# Stepwise changes to a minibinder for an N-acetyltransferase

The target is an N-acetyltransferase from Sphingomonadales.

Target sequence: MTAPLLTTERFELWLPQAEDLEGLYRLTEDEETRRFLGGAVADRTDSFGRLLKNAGCWSLYGYGTFAVRPRGETELIANCGVFHTWRGLPGLDDVAEGGWIVRKDWWGRGVAGEVMRCALDWFDATHGAPRVACMIEEGNTASERVAASLGFVEYHRHQDPDGHYLRLYERSGCRT

Starting binder: MTLLERLERLKVQFADSADVVAQLERIIAAYKRNGGAEESPELQDEFDKLIELRREYARRKRQQ

In silico complex, binder last:
């Protein structure tokens, strides 16, 4: 019988499954959500690519993002965790990166914070507490508050070719 | 871990910066005043102050 890898007070954190495609697509149906994902598209082709990339992270590195469900439910309402990345940006090649996407009807309810505290605790214990980076578009204050609550500190501000500013954060793992 | 437990750990992690510790203490106080709610206007405001504090430090460091 399949079970979630982790649980929190309100949520179950599941490894990626093929059945997640529709739920992942619905996370990005909202235009405001897509704006903060660097121009993500609202189609299943894009969601499929993200699903396979995450499954690849889990297979190759032993960590990735979780499909997040309310406890006892099957509906995917968030995709959050620590994944492996190569972005070609300062400090973001061959590193662990934290990320969180929460479906808009769950915003303002502490979902990302609750889930990411659990995911990062697991990641540190399982993978030796390495540095974790994250990347947040300037103006996304809700995500910046989540990052601050998790101990992320800005180390760089980057302007991409489209003129958008990204703030790059890093978090040192627990020492010994 | 709970948000409170996390905030207390952050105070230890950033103990070499008195300004950060003081702001984290204000965040903890706001959290408690709001009955442990993780999303409130007061708590959001106190986190915004932490973010600006770290941003101002980075700005000043670049000017040196």
């Amino acid at each position: 019988m399949t079970a979630p890898l982790l649980t929190t007070e309100r949520f179950e954190l599941w490894l990626p499954q093929a059945e997640d495609l529709e739920g992942l697509y619905r996370l990005t149906e909202d235009e405001e959500t897509r704006r903060f994902l660097g121009g993500a598209v609202a189609d299943r082709t894009d969601s499929f690519g993200r699903l396979l990339k995450n499954a690849g992270c889990w297979s190759l590195y032993g960590y990735g993002t979780f499909a997040v469900r309310p406890r006892g439910e099957t509906e995917l309402i968030a995709n959050c965790g620590v994944f492996h990345t190569w972005r070609g940006l300062p400090g973001l090649d061959d590193v662990a990166e934290g990320g969180w996407i929460v479906r808009k009807d769950w915003w303002g309810r502490g979902v990302a914070g609750e889930v990411m505290r659990c995911a990062l605790d697991w990641f540190d214990a399982t993978h030796g507490a390495p540095r974790v980076a994250c990347m947040i578009e300037e103006g996304n204050t809700a995500s910046e508050r989540v990052a601050a609550s998790l101990g992320f500190v800005e180390y760089h501000r980057h302007q991409d070719p489209d003129g958008h500013y990204l703030r790059l954060y890093e978090r040192s793992g627990c020492r010994t | 871990m709970t948000l409170l437990e996390r905030l207390e750990r952050l105070k230890v992690q950033f103990a070499d910066s008195a300004d950060v510790v003081a702001q984290l203490e204000r965040i903890i106080a706001a959290y408690k005043r709001n009955g442990g709610a993780e999303e409130s206007p007061e708590l959001q405001d106190e986190f915004d102050k932490l973010i600006e504090l770290r941003r101002e430090y980075a700005r000043r460091k670049r000017q040196q």

All structures and outcomes here come from computer prediction and may differ from real binding.

## Step 1

The binder changes from A to G at position 58, in helix 3, where alanine has no steady contact with the target. The result is a predicted loss, so the starting design stays. G58 only grazes the target's V153 and E154, while binder F47 and I51 leave target A148. Glycine may loosen the helix in this setting.

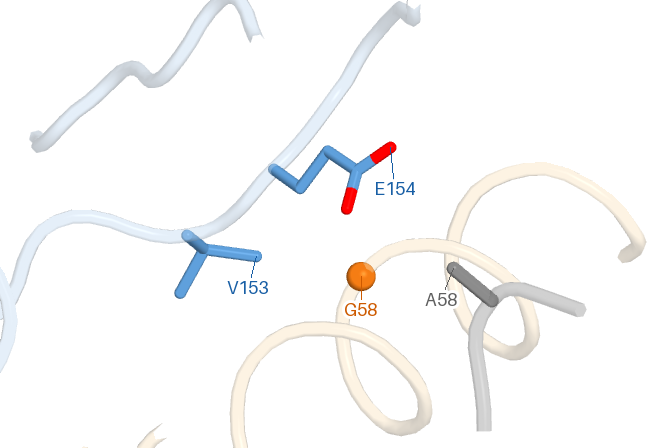
A to G at position 58 near target V153 and E154, with the old binder overlaid on the new pose (old side chain gray, new orange, target residues blue). Dashes in these pictures mark polar contacts in a single prediction; a bond that most other predictions lack is treated as absent in the text.

## Step 2

The replacements are E to Q at position 39, Q to Y at position 44 and R to L at position 55. Binder E39 lies against target G108, R109 and G110, Q44 touches target R145, and R55 forms salt bridges with target E144 and E154.

A large predicted loss follows, and the variant is dropped. The model cannot place it reliably. Removing the salt bridges is a plausible cause, but no replacement is isolated.

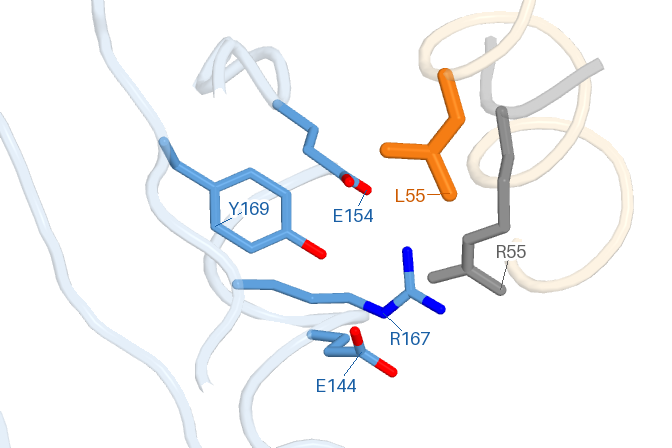
R to L at position 55, overlaid on the earlier pose, with target E144, E154, R167 and Y169.

## Step 3

Helix 3 changes from R to Q at position 54, where arginine rests on the target's V153. This brings a predicted gain and becomes the best design so far.

Q54 only brushes target A148, F152 and V153, but binder Q13 and R62 gain hydrogen bonds to the backbone of target G151 and E154, respectively. A shorter, neutral side chain may let the helices settle closer.

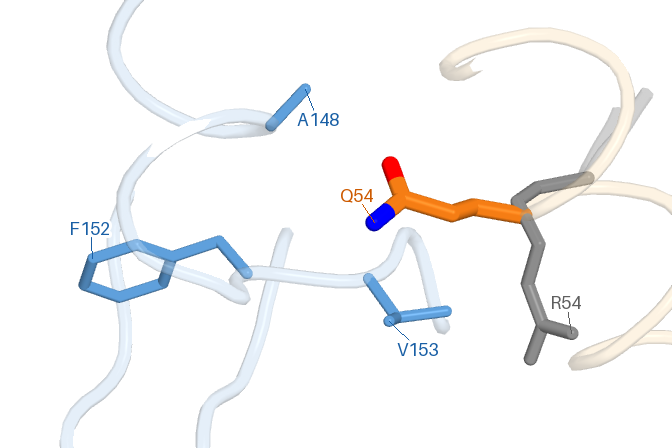
R to Q at position 54, with target A148, F152 and V153.

## Step 4

This step combines L to I at position 10, D to S at position 48 and I to V at position 51. Binder L10 touches target S149, D48 forms a salt bridge with target R145, and I51 sits against target E144, R145 and A148.

The predicted loss is large, and none is kept. I10 spreads across target S149, L150 and G151, but S48 offers R145 only a hydrogen bond and V51 no longer reaches A148. The missing charge and reduced bulk could both contribute.

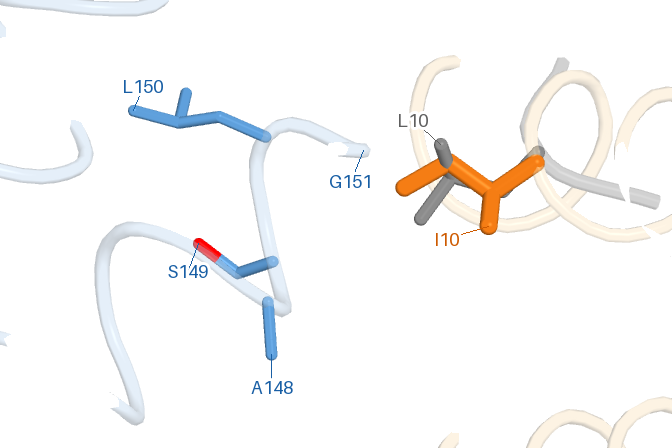
L to I at position 10, with target A148, S149, L150 and G151.

## Step 5

The binder takes Q to S at position 13, F to S at position 14 and L to R at position 50. Q13 hydrogen-bonds to the target's G151 backbone, F14 covers target V153, and L50 grazes target A148.

The set is discarded after a large predicted loss, with no dependable placement on the target. Stripping hydrophobic side chains may harm the interface or the binder's own core, though the individual effects are unknown.

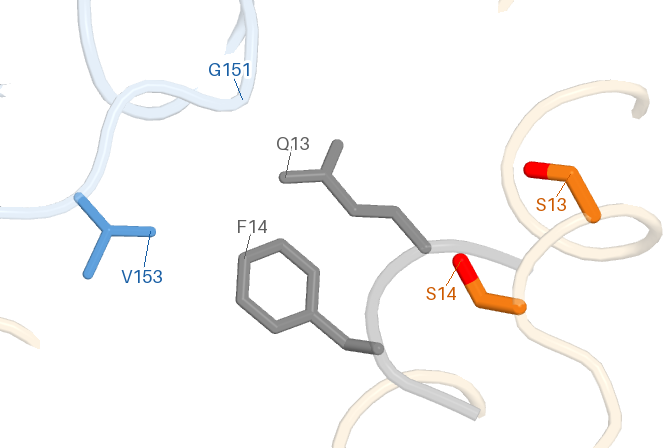
Q to S at position 13 and F to S at position 14, overlaid on the earlier pose, with target G151 and V153.

## Step 6

The replacement is Q to L at position 44, where glutamine leans on the target's R145. The prediction is essentially unchanged, so glutamine stays. Leucine touches the same arginine, suggesting that this contact needs no amide group.

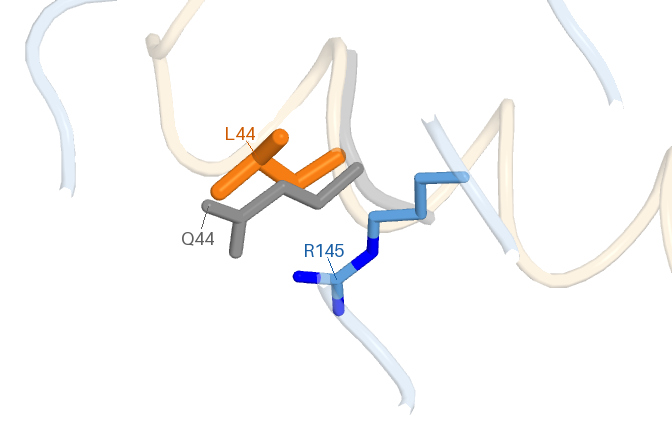
Q to L at position 44, with target R145.

## Step 7

Helix 1 changes from L to N at position 10, where leucine lies against the target's S149. A predicted gain makes this the best design so far.

N10 hydrogen-bonds to the backbone of S149. Binder M1 also settles against target R117, while binder R6 loses a salt bridge with target D121. A small amide probably suits this exposed backbone better than a hydrocarbon does.

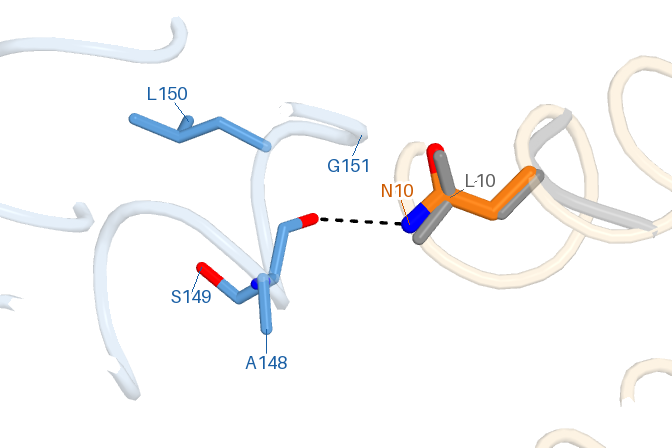
L to N at position 10, with target A148, S149, L150 and G151.

## Step 8

Near the binder's N-terminus, the replacement is L to F at position 3. Leucine makes only faint contact with target R117 and S149. There is no clear predicted gain or loss, and leucine is retained. F3 rests on R117 while binder M1 loses that packing, so the changes may cancel.

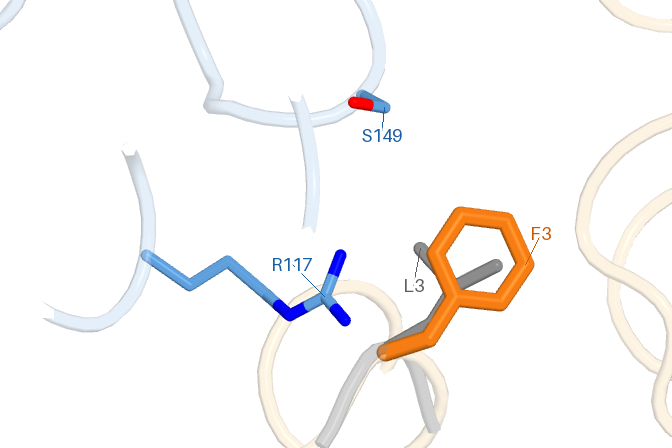
L to F at position 3, with target R117 and S149.

## Step 9

The same leucine, lightly touching target R117 and S149, changes from L to V at position 3. Valine gives a predicted loss and is set aside. Like phenylalanine, it takes over packing against R117 from binder M1, so the contacts do not explain the difference. Valine's weaker preference for helices might.

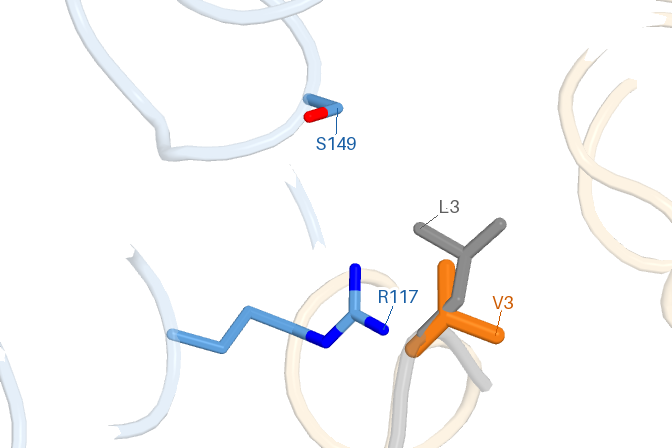
L to V at position 3, with target R117 and S149.

## Step 10

The binder changes from R to Y at position 55. Arginine forms salt bridges with target E144 and E154 and hydrogen-bonds to target Y169, although it lies near the like-charged target R167.

The model gives a large predicted loss, so arginine stays. Y55 hydrogen-bonds to E144, R167 and Y169 and packs well, but forms no salt bridge. These neutral contacts apparently cannot replace a positive charge between the glutamates.

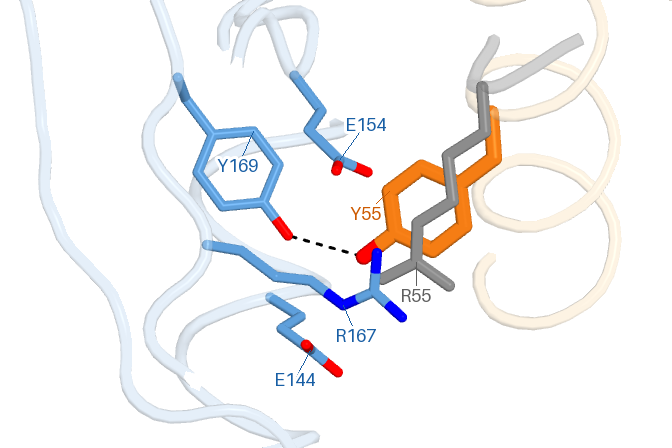
R to Y at position 55, with target E144, E154, R167 and Y169.

## Step 11

The replacement is R to Q at position 55, the arginine bridging target E144 and E154. It produces a large predicted loss and is not kept. Q55 scarcely reaches target E154 and R167. Every replacement tried here removes the charge, which supports the inference that the salt bridges matter.

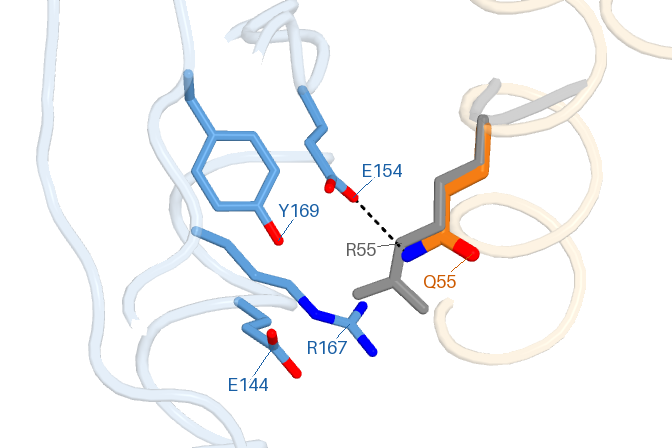
R to Q at position 55, with target E144, E154, R167 and Y169.

## Step 12

The binder's glutamine against target R145 changes from Q to D at position 44. The predicted outcome is level, and the best design so far stands. D44 adds a salt bridge with R145, which may be worth little because binder D48 already pairs with that arginine.

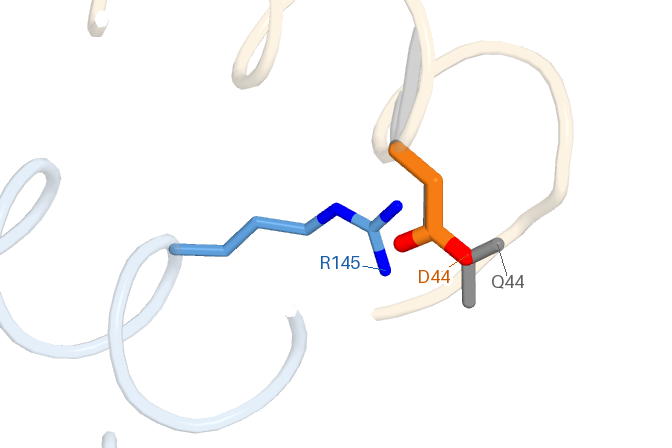
Q to D at position 44, with target R145.

## Step 13

Helix 1 takes N to H at position 10, where asparagine hydrogen-bonds to the target's S149 backbone. A predicted loss results, and asparagine remains.

H10 bonds to the backbone of target G151 instead. Binder R6 gains bonds to target R117 and D121 but leaves target L150, and binder M1 loses its hold on R117. The larger ring probably shifts the helix into a less favorable position.

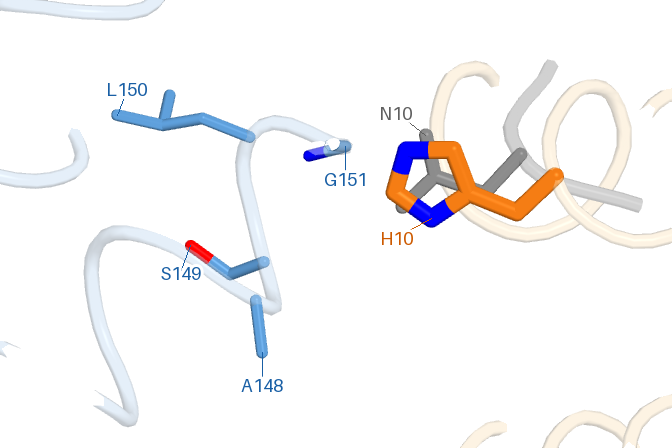
N to H at position 10, with target A148, S149, L150 and G151.

## Step 14

The replacement is R to K at position 6. This binder arginine lies on target R117 and L150, close to the positive charge of target R171. The prediction holds steady, so lysine is not adopted. K6 keeps the packing and hydrogen-bonds to the L150 backbone, but it remains a positive residue among target arginines, which may limit any benefit.

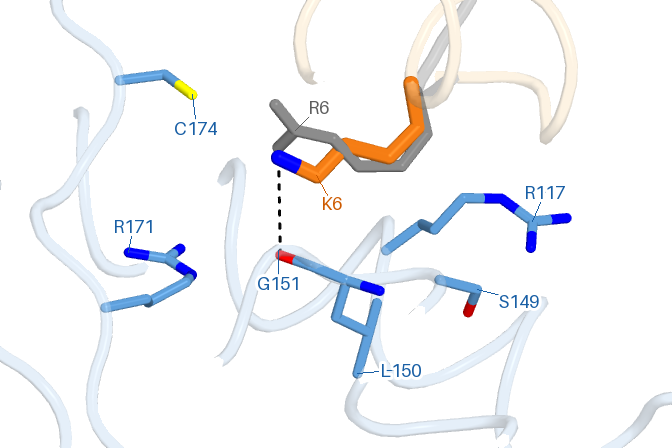
R to K at position 6, with target R117, L150 and R171 among the residues drawn.

## Step 15

Helix 3 changes from I to D at position 51, where isoleucine fits against target E144, R145 and A148. The variant is dropped with a large predicted loss, and its position on the target is uncertain. Aspartate likely gives up hydrophobic packing while bringing a negative charge close to E144.

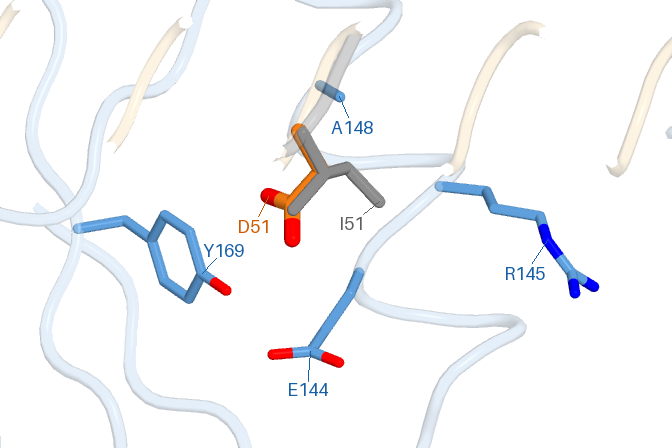
I to D at position 51, overlaid on the earlier pose, with target E144, R145, A148 and Y169.

## Step 16

This step joins R to K at position 6, A to L at position 58 and R to A at position 62. Binder R6 rests on target R117 and L150, A58 skims target V153 and E154, and R62 skims target E154 and Y155.

Together they cause a large predicted loss, without a reliable bound arrangement, and none goes forward. K6 alone is neutral, so suspicion falls on crowding by L58, removal of R62, or the combination.

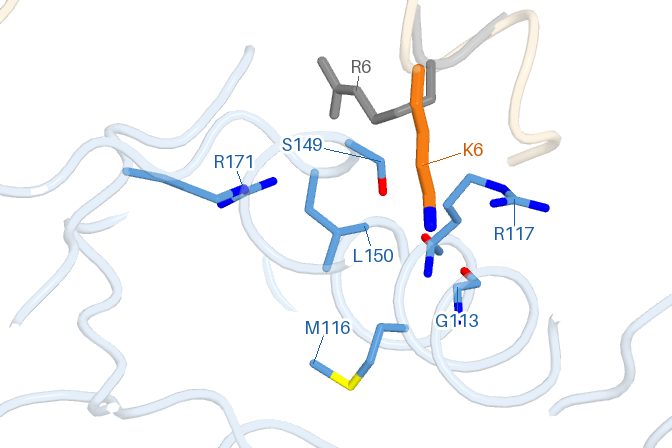
R to K at position 6, overlaid on the earlier pose, with target R117, L150 and R171 among the residues drawn.

## Step 17

The replacements are R to Q at position 6, L to A at position 53 and A to G at position 58. Binder R6 touches target R117 and L150 near R171, L53 has no stable target contact, and A58 grazes target V153 and E154.

The combination earns a predicted gain and becomes the best design so far. Q6 keeps the packing without the charge, although binder R9 now approaches R171. A53 and G58 add no contacts. Elsewhere, binder F14 reaches target G151, E39 hydrogen-bonds to the target's G110 backbone, and I51 leaves target A148.

Reduced repulsion at position 6 may help, but credit cannot be assigned. G58 alone gives a predicted loss in step 1, so its effect either depends on context or is outweighed here.

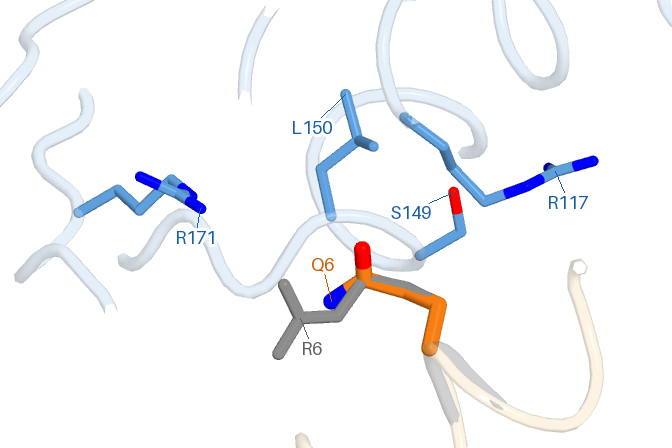
R to Q at position 6, with target R117, S149, L150 and R171.

## Step 18

On this background, the binder takes Q to L at position 44, where glutamine still contacts target R145. Neither a predicted gain nor a loss emerges, and glutamine stays. Leucine preserves the contact, again suggesting a tolerant position.

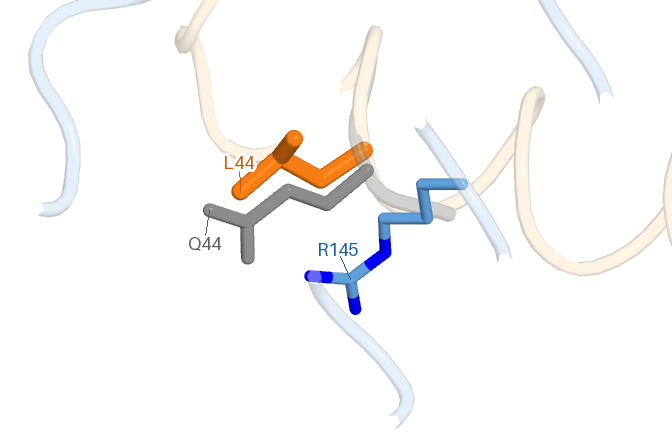
Q to L at position 44, with target R145.

## Step 19

The binder receives L to F at position 3, E to D at position 25 and F to L at position 47. L3 brushes target R117, E25 in helix 2 has no lasting target contact, and F47 lies over target R145 and S149.

The prediction is about even, and the set is not carried forward. F3 rests on R117, D25 stays off the interface, and L47 keeps only R145. Binder Q54 switches its hydrogen bond from the backbone of target F152 to that of A148. Small effects may offset one another.

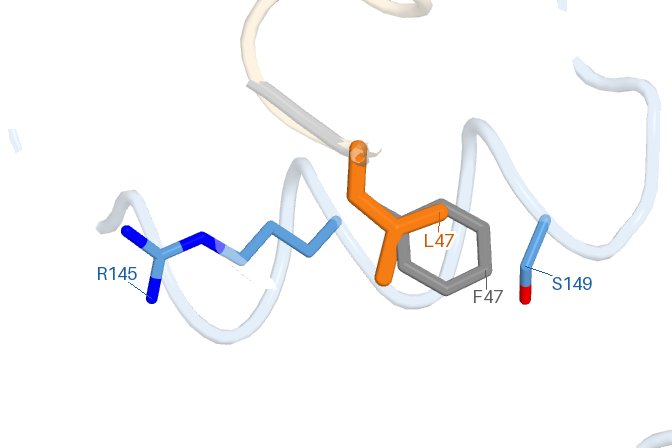
F to L at position 47, with target R145 and S149.

## What this target wants from a binder

The best design overall comes from step 17, with a large predicted gain over the start and a confidently modelled interface. It carries Q6, N10, A53, Q54 and G58.

Final binder: MTLLEQLERNKVQFADSADVVAQLERIIAAYKRNGGAEESPELQDEFDKLIEAQREYGRRKRQQ

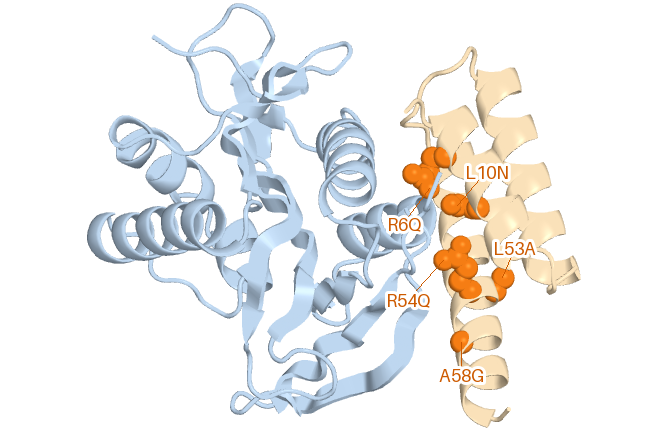
The final complex, with the target pale blue, the binder pale orange and side chains that differ from the start as orange spheres.

The predictions favor arginine at binder position 55, between target E144 and E154, and hydrophobic isoleucine at position 51, against target E144 and R145. They also favor neutral amides along the target's exposed backbone: binder N10 bonds to S149, Q13 to G151 and Q54 to F152. Single replacements support N10 and Q54, while Q6 and Q13 are tested only in combination.

The modelled interface also pairs binder D48 with target R145 and binder E38 with target R117, and lays binder F14 over target G151 and V153. These suggest acidic partners for the target's arginines and a hydrophobic cover for its valine, although none is tested alone. Binder position 44 accepts glutamine, leucine or aspartate about equally.

The predictions argue against removing the binder's charge at position 55 or placing aspartate at 51, histidine at 10 or valine at 3. An added hydrogen bond or salt bridge does not by itself ensure a predicted gain.